# Fitting a helical minibinder to a winged helix-turn-helix protein

How do you hold on to a surface where oily side chains lie among hydroxyl groups and negative charges? A binder has to cover the nonpolar patches while leaving the polar groups in contact with water or a suitable partner. That is the problem posed by our target, a winged helix-turn-helix domain-containing protein from Halobacteria.

Here is the target sequence, which may be one domain of the protein: MASKQENEAGTNEEINWNVISYVISSHYRLAVLERLSEGPATPTRIASDTEQHVAHISRALQRLRERDQVDLLVPEDRTKGRVYGLTDEGERSWKIIDEEELL

And here is our starting minibinder, 65 residues long: MLEMMQKQLRLLKALYRKVDRMIKNGEGDIPELKALRAQVGWNIEKTMRDIPEEERRIREEEGNQ

Folding the sequences together gives this model.
């Protein structure tokens, strides 16, 4: 009988360096992730706190949401008070970036 | 914005070094890591070009006031 070694169940591709690279390759995406690490916020609040134009912040939020880094915390049809926050994956990405585990 | 771009550059360089070490140590999927290292390298060069442009823009805005 052949004994199979337990496979490593790692998910490095899911929290892998491609996502980290994607975040830090845009200073808008980096700024959004950093600001949301401090708590949920609307695009207008993020733009004000990061001193970025809201149009760039909104696009960055869309891109990060596509990669499951952030998510909308209120119903999709809201036109005011659209509050975003980090997902669990976004928190993991920020931990890697902020704790300098790249070093 | 300039401050964030400088932070971005520092992080990209750190990522480049990490991926480079993984390649040298034979850790992970080497072809994928080489492609990532190349992409990060391009982003480093782009950011290095963008920073002086942002510095000039800020100087011009201050000079116009």
């Amino acid at each position: 009988m052949a004994s199979k070694q337990e496979n490593e169940a790692g998910t490095n591709e899911e929290i892998n360096w491609n996502v980290i690279s994607y975040v830090i390759s845009s200073h808008y995406r980096l700024a959004v992730l950093e600001r949301l690490s401090e708590g949920p916020a609307t695009p207008t609040r993020i733009a004000s706190d990061t001193e970025q134009h809201v149009a760039h912040i909104s696009r960055a939020l869309q891109r990060l949401r596509e990669r499951d880094q952030v998510d909308l915390l209120v119903p999709e049809d809201r036109t005011k008070g659209r509050v975003y926050g980090l997902t669990d994956e976004g928190e993991r990405s920020w931990k890697i970036i902020d704790e300098e585990e790249l070093l | 914005m300039l401050e964030m771009m400088q932070k971005q550059l520092r992080l990209l360089k750190a990522l480049y070094r990490k991926v480079d070490r993984m390649i040298k140590n034979g850790e992970g999927d080497i072809p994928e890591l080489k492609a990532l290292r190349a992409q990060v390298g391009w982003n480093i060069e782009k950011t290095m070009r963008d920073i002086p442009e942002e510095e000039r823009r800020i100087r011009e805005e201050e000079g116009n006031q």

The structures and effects on binding are computed, so take them as presumably sensible estimates that nobody has measured.

The binder lays its first helix along the target, with some help from its second. Every substitution is in the binder, and each mutant is built from and compared with the best design so far, which I call the incumbent.

## 1. Met1 to Ser and Met48 to Lys

Changing Met1 to Ser and Met48 to Lys leaves the binder's predicted hold on the target tighter than the starting design's. Met1, at the binder's tip, rests against the target's His27 and Tyr28, whereas serine only grazes His27 and Gln52. Position 48, in the second helix, makes no lasting contact either way.

The contacts don't explain the gain. Perhaps polar side chains suit these positions better, but we cannot divide the credit. Both substitutions go forward.

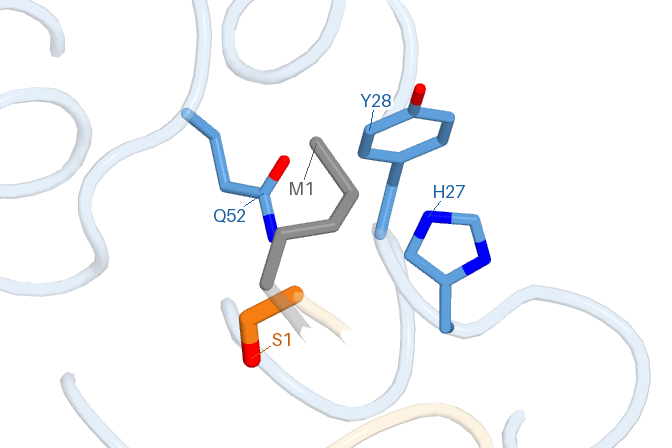
Met1 to Ser beside the target's His27, Tyr28 and Gln52, with the old side chain gray, the new one orange and target residues blue. Throughout, dashed lines are the polar contacts of just the one model drawn; the text follows the consensus of the predictions, so the two can differ.

## 2. Glu3 to Arg

Per the model, binding after changing Glu3 to Arg moves upward relative to the incumbent. Neither side chain, near the start of the first helix, keeps a contact with the target here. The target is rich in acidic residues, so swapping a negative charge for a positive one may help at a distance. Arg3 stays.

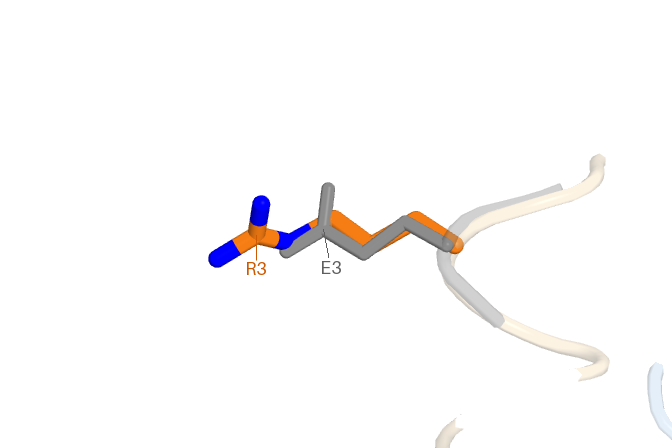
Glu3 to Arg, with no target residue near enough to draw.

## 3. Ala14 to Lys and Leu36 to Gln

If we change Ala14 to Lys and Leu36 to Gln, the complex is expected to form less readily. In the first helix, Lys14 keeps alanine's contact with the target's Leu103 and adds a salt bridge to Glu100. In the second, Gln36 still meets the target's Trp17 and also reaches Asn18.

So added contacts need not add up to a better design. A polar amide may be a poorer cover than leucine for a tryptophan ring, though either substitution could be responsible. We keep neither.

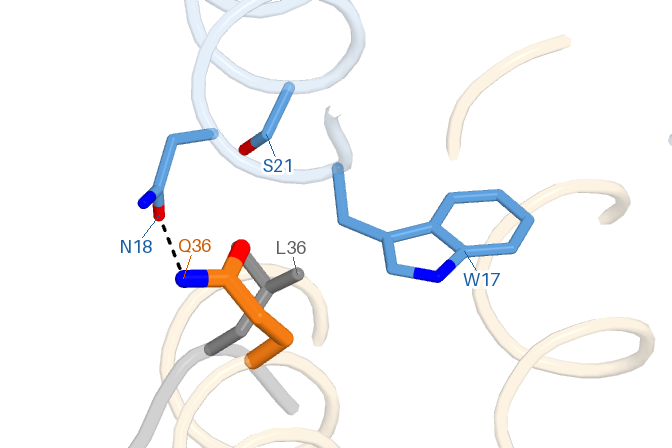
Leu36 to Gln, near the target's Trp17, Asn18 and Ser21.

## 4. Met22 to Val and Glu32 to Leu

With Met22 changed to Val and Glu32 to Leu, the binder appears in the prediction to bind less tightly. Met22, late in the first helix, leans on the target's Trp17, which the shorter valine hardly reaches. The binder's Arg21 also loses its hydrogen bond to the backbone of the target's Leu103.

Position 32, in the second helix, stays clear of the target. Lost reach at 22 is a plausible cause, although leucine at 32 may carry its own cost. The incumbent stands.

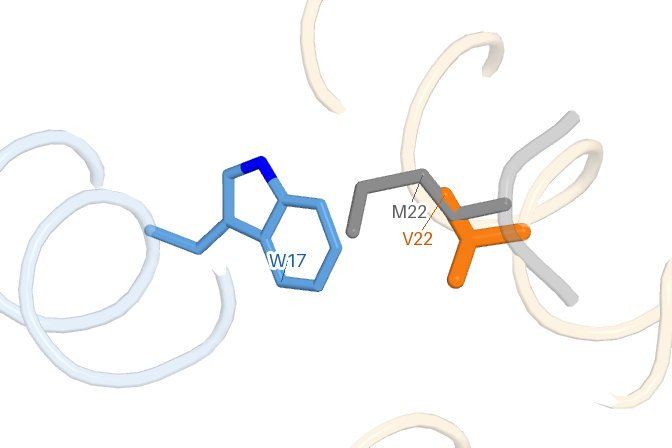
Met22 to Val, beside the target's Trp17.

## 5. Met4 to Ile and Lys7 to Arg

With the substitutions Met4 to Ile and Lys7 to Arg in place, the target is predicted to be engaged better than by the incumbent. Ile4 covers the same target residues as methionine: His27, Leu30 and Ala31. One helical turn along, Arg7 keeps lysine's salt bridge to the target's Glu34, adds one to Asp98 and lies against Trp94.

Arginine's broad, flat charged group is well suited to spanning carboxylates beside an aromatic ring, but the less flexible isoleucine may contribute too. The gain comes despite the binder's Asn43 losing its hydrogen bond to the target's Ser25.

Both substitutions go forward. In this new incumbent, the binder's Arg3 also pairs with Glu34.

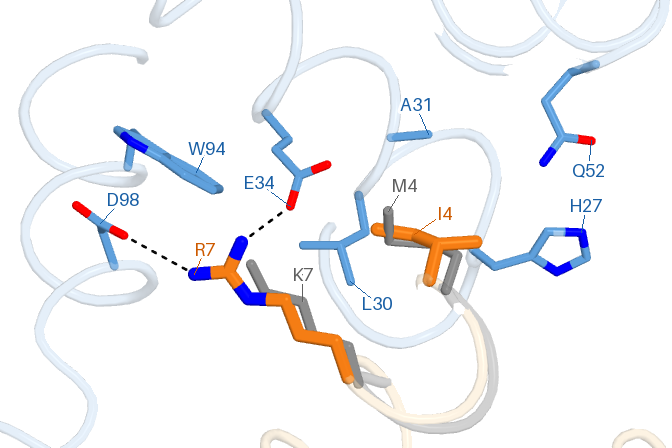
Met4 to Ile and Lys7 to Arg, among the target's His27, Leu30, Ala31, Glu34, Trp94 and Asp98.

## 6. Ser1 to Ala and Leu15 to Ile

Changing Ser1 to Ala and Leu15 to Ile likely disfavors complex formation, and the predicted loss is large. Position 1 just brushes the target's Gln52 either way. Leu15, midway along the first helix, sits against the target's Trp17, Ser21 and Ile24; isoleucine gives up Ser21 and meets Ile20 and Glu100.

The binder's Ala14, Lys18 and Arg21 all lose the target's Leu103, and new salt bridges to its Glu101 do not compensate. I suspect that branching next to the backbone changes the fit at 15. We discard the pair.

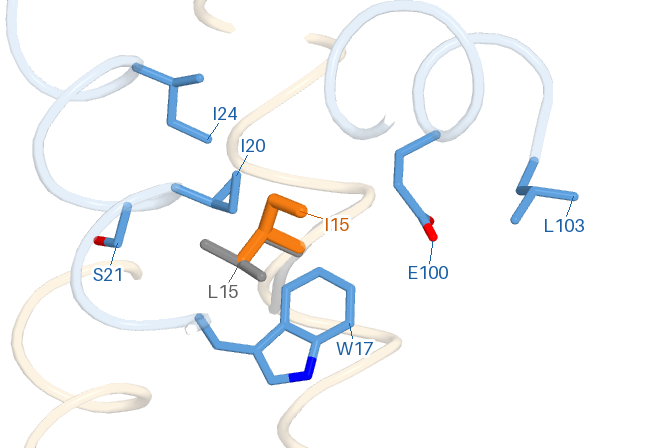
Leu15 to Ile, with the target's Trp17, Ile20, Ser21, Ile24, Glu100 and Leu103.

## 7. Ile4 to Glu

Changing Ile4 to Glu leaves the modelled hold on the target far looser than the incumbent's. Glutamate keeps the target's His27 and hydrogen-bonds to Gln52, but abandons Leu30 and Ala31. The binder's Arg3 loses the target's Glu34, Met5 loses His27, and Arg7 loses Trp94.

Here a single substitution is responsible. A carboxylate presumably suits neither the nonpolar patch nor the nearby Glu34. Ile4 stays.

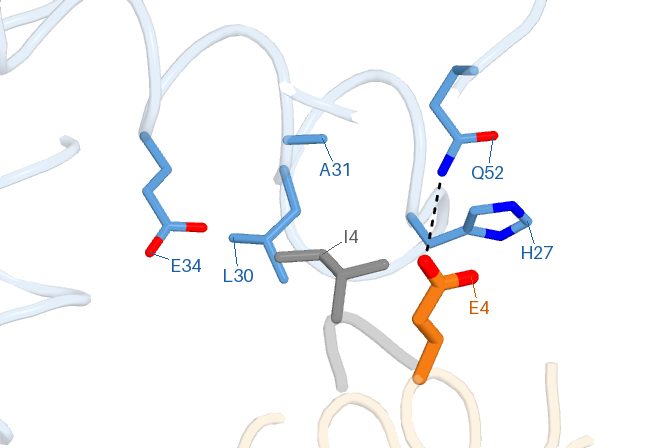
Ile4 to Glu, near the target's His27, Leu30, Ala31, Glu34 and Gln52.

## 8. Leu36 to His and Gln39 to Leu

Per the model, binding after changing Leu36 to His and Gln39 to Leu falls steeply. His36 stays against the target's Trp17 and adds a hydrogen bond to Ser21. Leu39, a turn further along the second helix, loses glutamine's faint touch on that serine. The bond from the binder's Asn43 to the target's Ser25 returns.

These contacts hardly explain so large a drop. Polarity at 36 may be costly, as in mutant 3, but again it is not tested alone. The incumbent stands.

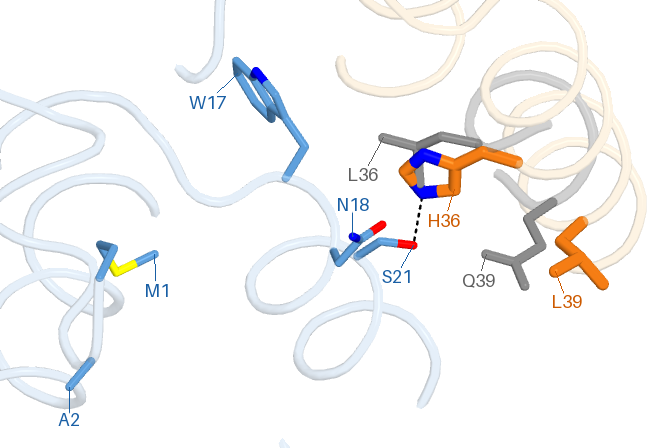
Leu36 to His and Gln39 to Leu, with the target's Trp17, Asn18 and Ser21.

## 9. Leu11 to Gln and Leu12 to Phe

If the binder takes on Leu11 to Gln and Leu12 to Phe, we expect the complex to form much less readily. Leu11 lies at the heart of the interface, against the target's Ile24, Leu30, Ile97 and Glu100; glutamine retains only Ile24. Phe12 keeps leucine's contact with Ile24 and extends to Ser25.

Meanwhile the binder's Ile4 leaves the target's Leu30 and Ala31, and Arg3 leaves Glu34. Either polarity at 11 or bulk at 12 could unseat the helix. Both leucines remain.

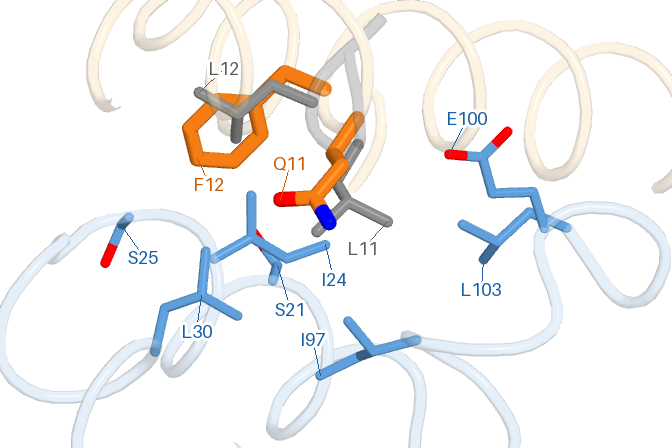
Leu11 to Gln and Leu12 to Phe, with the target's Ile24, Ser25, Leu30, Ile97 and Glu100.

## 10. Leu11 to Asn and Asn43 to Met

With Leu11 changed to Asn and Asn43 to Met, the binder appears to bind far less tightly in the model. It cannot be placed reliably, so we have no new contacts to read. Asn43, in the second helix, only skims the target's Ser25 in the incumbent. The likelier cause is therefore a short polar residue at 11, facing a largely hydrophobic surface. We keep neither substitution.

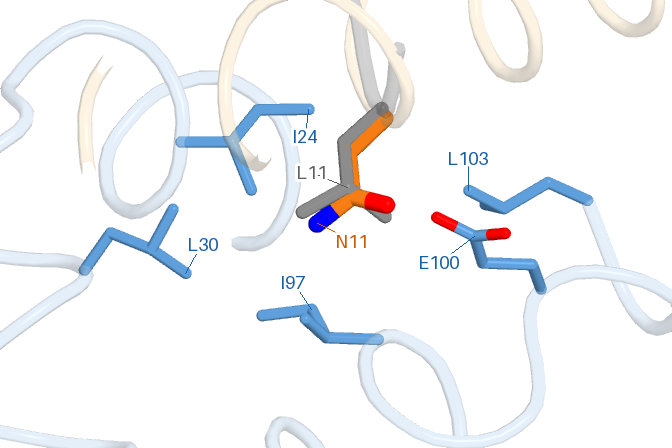
Leu11 to Asn, laid onto the incumbent's pose near the target's Ile24, Leu30 and Ile97.

## 11. Gln8 to Trp

With Gln8 to Trp in place, predicted engagement of the target is far worse than the incumbent's. Gln8, in the first helix, hydrogen-bonds to the backbone of the target's Ile24 and Ser25 while resting against His27. With tryptophan, no dependable binding position emerges. Its large ring probably cannot reproduce the bonding of a slender amide, and may crowd the site as well. Gln8 stays.

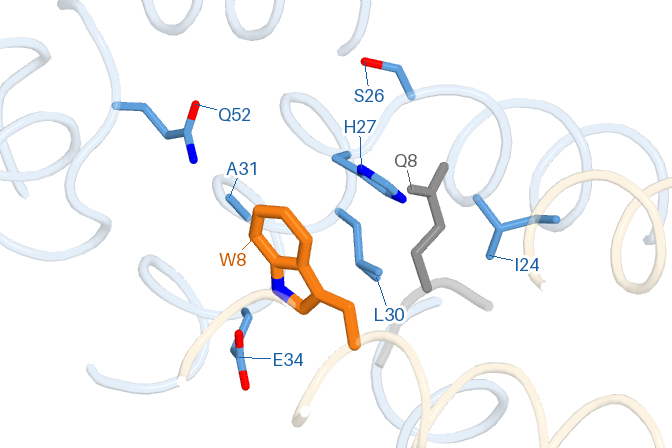
Gln8 to Trp, near the target's Ile24, Ser26, His27 and Leu30.

## 12. Met5 to Asn and Gln39 to Glu

Changing Met5 to Asn and Gln39 to Glu is predicted to disfavor complex formation strongly. Met5, early in the first helix, lies against the target's His27, which asparagine scarcely reaches. Glu39 remains at the fringe of the target's Ser21. The binder's Arg3, Ile4 and Leu11 lose the target's Glu34, Leu30 and Glu100, respectively.

Less cover for His27 could matter, and so could extra negative charge facing an acidic target. The incumbent stands.

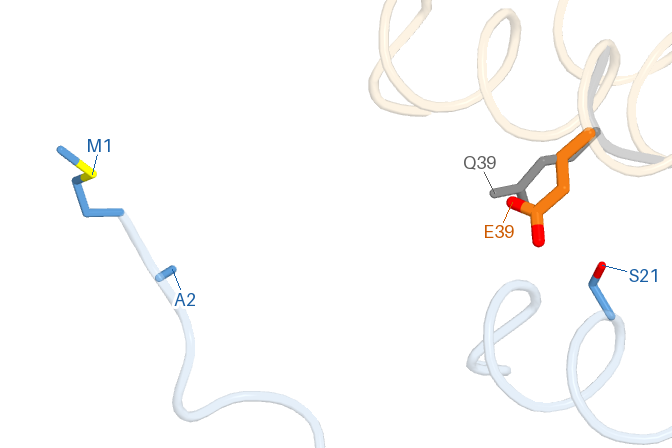
Gln39 to Glu, with the target's Met1, Ala2 and Ser21.

## 13. Gln8 to Leu and Leu15 to Ser

Changing Gln8 to Leu and Leu15 to Ser leaves the computed hold on the target much looser. The binder's placement becomes uncertain, so we reason from what is removed. Leucine's side chain cannot hydrogen-bond to the target's backbone, and serine is small and polar where Leu15 covers the target's Trp17 and Ile24. Either mismatch might be enough, and we drop both.

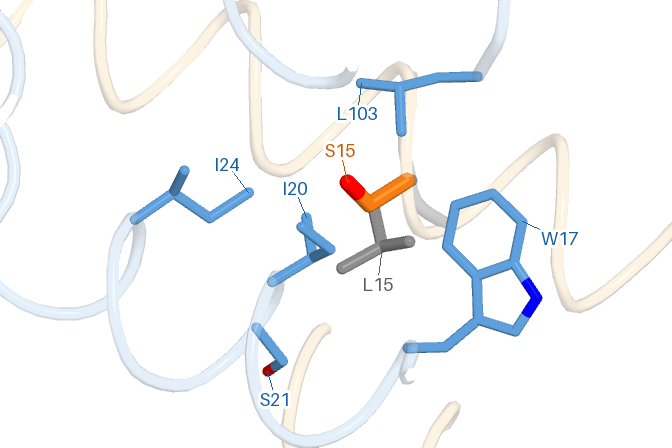
Leu15 to Ser, laid onto the incumbent's pose beside the target's Trp17, Ser21 and Ile24.

## 14. Ile4 to Tyr and Lys18 to Leu

Per the model, binding after changing Ile4 to Tyr and Lys18 to Leu moves sharply downward. Tyr4 keeps the target's Ala31, reaches Thr50 and hydrogen-bonds to Glu34, but leaves His27 and Leu30. Leu18, in the first helix, touches the target's Trp17 and Leu103 just as lysine does.

The binder's Arg7 also loses the target's Trp94, and Arg21 its bond to Leu103. Tyrosine may be too large for isoleucine's niche, though the charge lost at 18 could also count. Neither is kept.

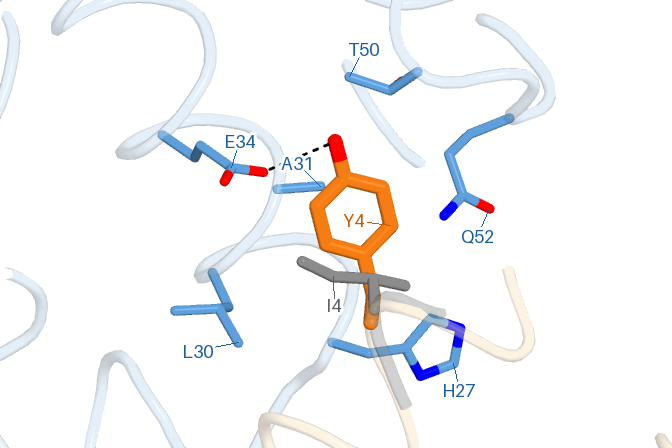
Ile4 to Tyr, among the target's His27, Leu30, Ala31, Glu34 and Thr50.

## 15. Leu12 to Trp and Gln39 to Met

If we change Leu12 to Trp and Gln39 to Met, the complex is predicted to form far less readily. Trp12 spreads beyond the target's Ile24 to Ser21 and Ser25, while Met39 stays marginal to Ser21. As in mutant 9, the binder's Ile4 loses the target's Leu30 and Ala31, and Arg3 loses Glu34. Perhaps a large ring at 12 levers the start of the helix away. The incumbent stands.

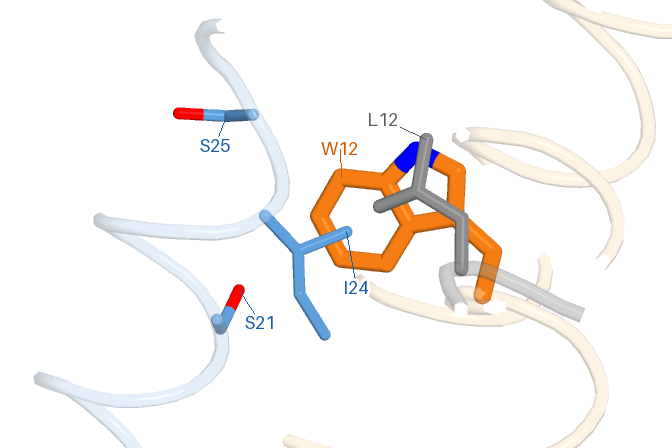
Leu12 to Trp, against the target's Ser21, Ile24 and Ser25.

## 16. Met5 to Gln and Gln8 to Glu

With Met5 changed to Gln and Gln8 to Glu, the binder appears, by prediction, to bind much less tightly. The model offers no trustworthy arrangement of the complex. Glutamate has nearly glutamine's shape, but when charged it cannot donate hydrogen bonds to the target's backbone carbonyls. That would fit the other results at position 8, although we also lose methionine's contact with the target's His27. We retain Met5 and Gln8.

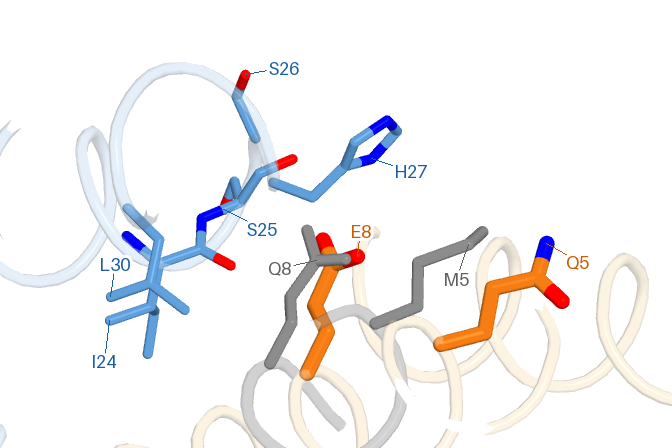
Gln8 to Glu and Met5 to Gln, near the target's Ile24, Ser25, Ser26 and His27.

## 17. Met5 to Tyr

With Met5 to Tyr in place, the target is expected to be engaged about as well as by the incumbent. Tyrosine preserves the packing against the target's His27 and adds a hydrogen bond to it. This position evidently has room for a ring, and the new bond may only replace one with water. With no clear gain, Met5 stays.

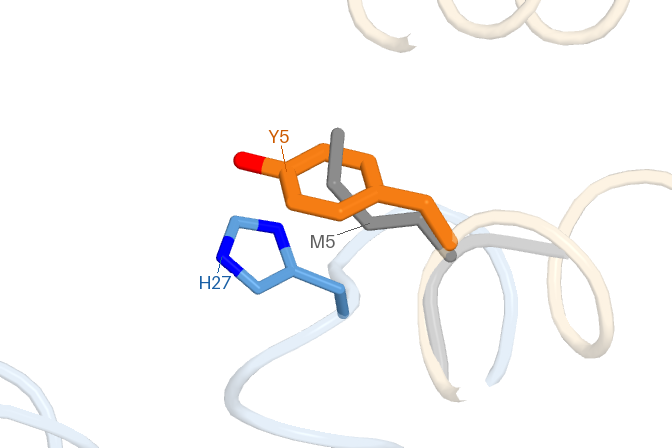
Met5 to Tyr, beside the target's His27.

## 18. Leu36 to Met

Changing Leu36 to Met likely leaves predicted complex formation about where it was. Methionine keeps the target's Trp17 and extends to Asn18 and Ser21, and the binder's Asn43 regains its bond to the target's Ser25. Set beside the glutamine and histidine mutants, this suggests that nonpolar character at 36 matters more than extra reach. Leu36 stays.

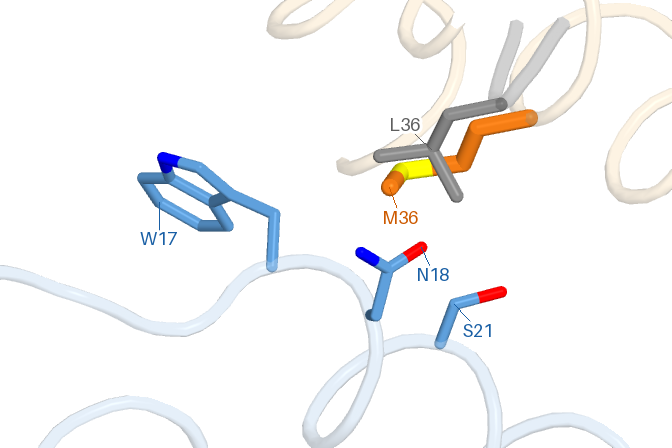
Leu36 to Met, with the target's Trp17, Asn18 and Ser21.

## 19. Leu12 to Phe and Gln39 to Asn

Changing Leu12 to Phe and Gln39 to Asn leaves the predicted hold far looser than the incumbent's. Phe12 meets the target's Ile24 and Ser25, and Asn39 only grazes Ser21. Once more the binder's Arg3 loses the target's Glu34, while Ile4 loses Leu30 and Ala31.

These losses accompany every aromatic tried at 12, whatever the partner substitution, which points toward crowding. Still, every mutant altered at 39 also fares much worse, so that position is not cleared. The incumbent stands.

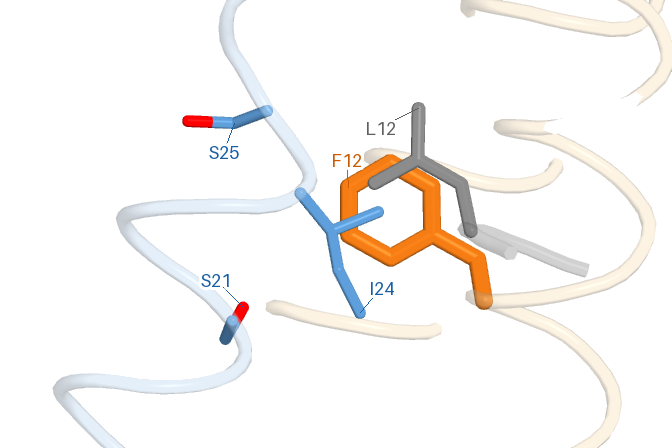
Leu12 to Phe, against the target's Ser21, Ile24 and Ser25.

## What this target wants

The best design is mutant 5, carrying Ser1, Arg3, Ile4, Arg7 and Lys48. Its modelled interface is confident, and it is predicted to bind far better than the starting design.

Here is its sequence: SLRIMQRQLRLLKALYRKVDRMIKNGEGDIPELKALRAQVGWNIEKTKRDIPEEERRIREEEGNQ

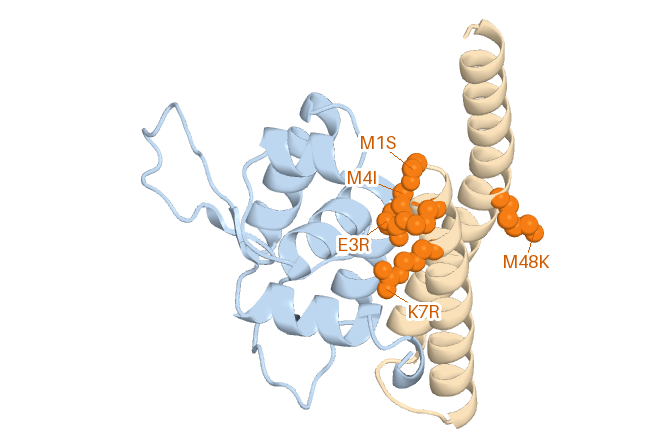
The final complex, with the target pale blue, the binder pale orange and side chains that differ from the start shown as orange spheres.

The predictions favor a first helix with a stripe of medium-sized aliphatic side chains: Ile4 against the target's His27, Leu30 and Ala31, Leu11 against its Ile24, Leu30 and Ile97, Leu12 against Ile24, and Leu15 against Trp17 and Ile24. Within that stripe they favor glutamine at 8, whose amide bonds to the target's backbone.

Around the edges, they favor arginines at 3 and 7 for the target's Glu34, with Arg7 also reaching Asp98 and Trp94. Methionine or tyrosine at 5 suits the target's His27. Methionine at 22 and leucine or methionine at 36 cover its Trp17, while the binder's Ala14, Lys18 and Arg21 hold its terminal Leu103.

The clearest predicted penalties come from glutamate at 4 and tryptophan at 8. Paired substitutions also argue, less decisively, against aromatic bulk at 4 and 12, polar residues at 11, 15 and 36, and isoleucine at 15. Above all, the predictions favor keeping the central helix closely seated over adding hydrogen bonds at its margins.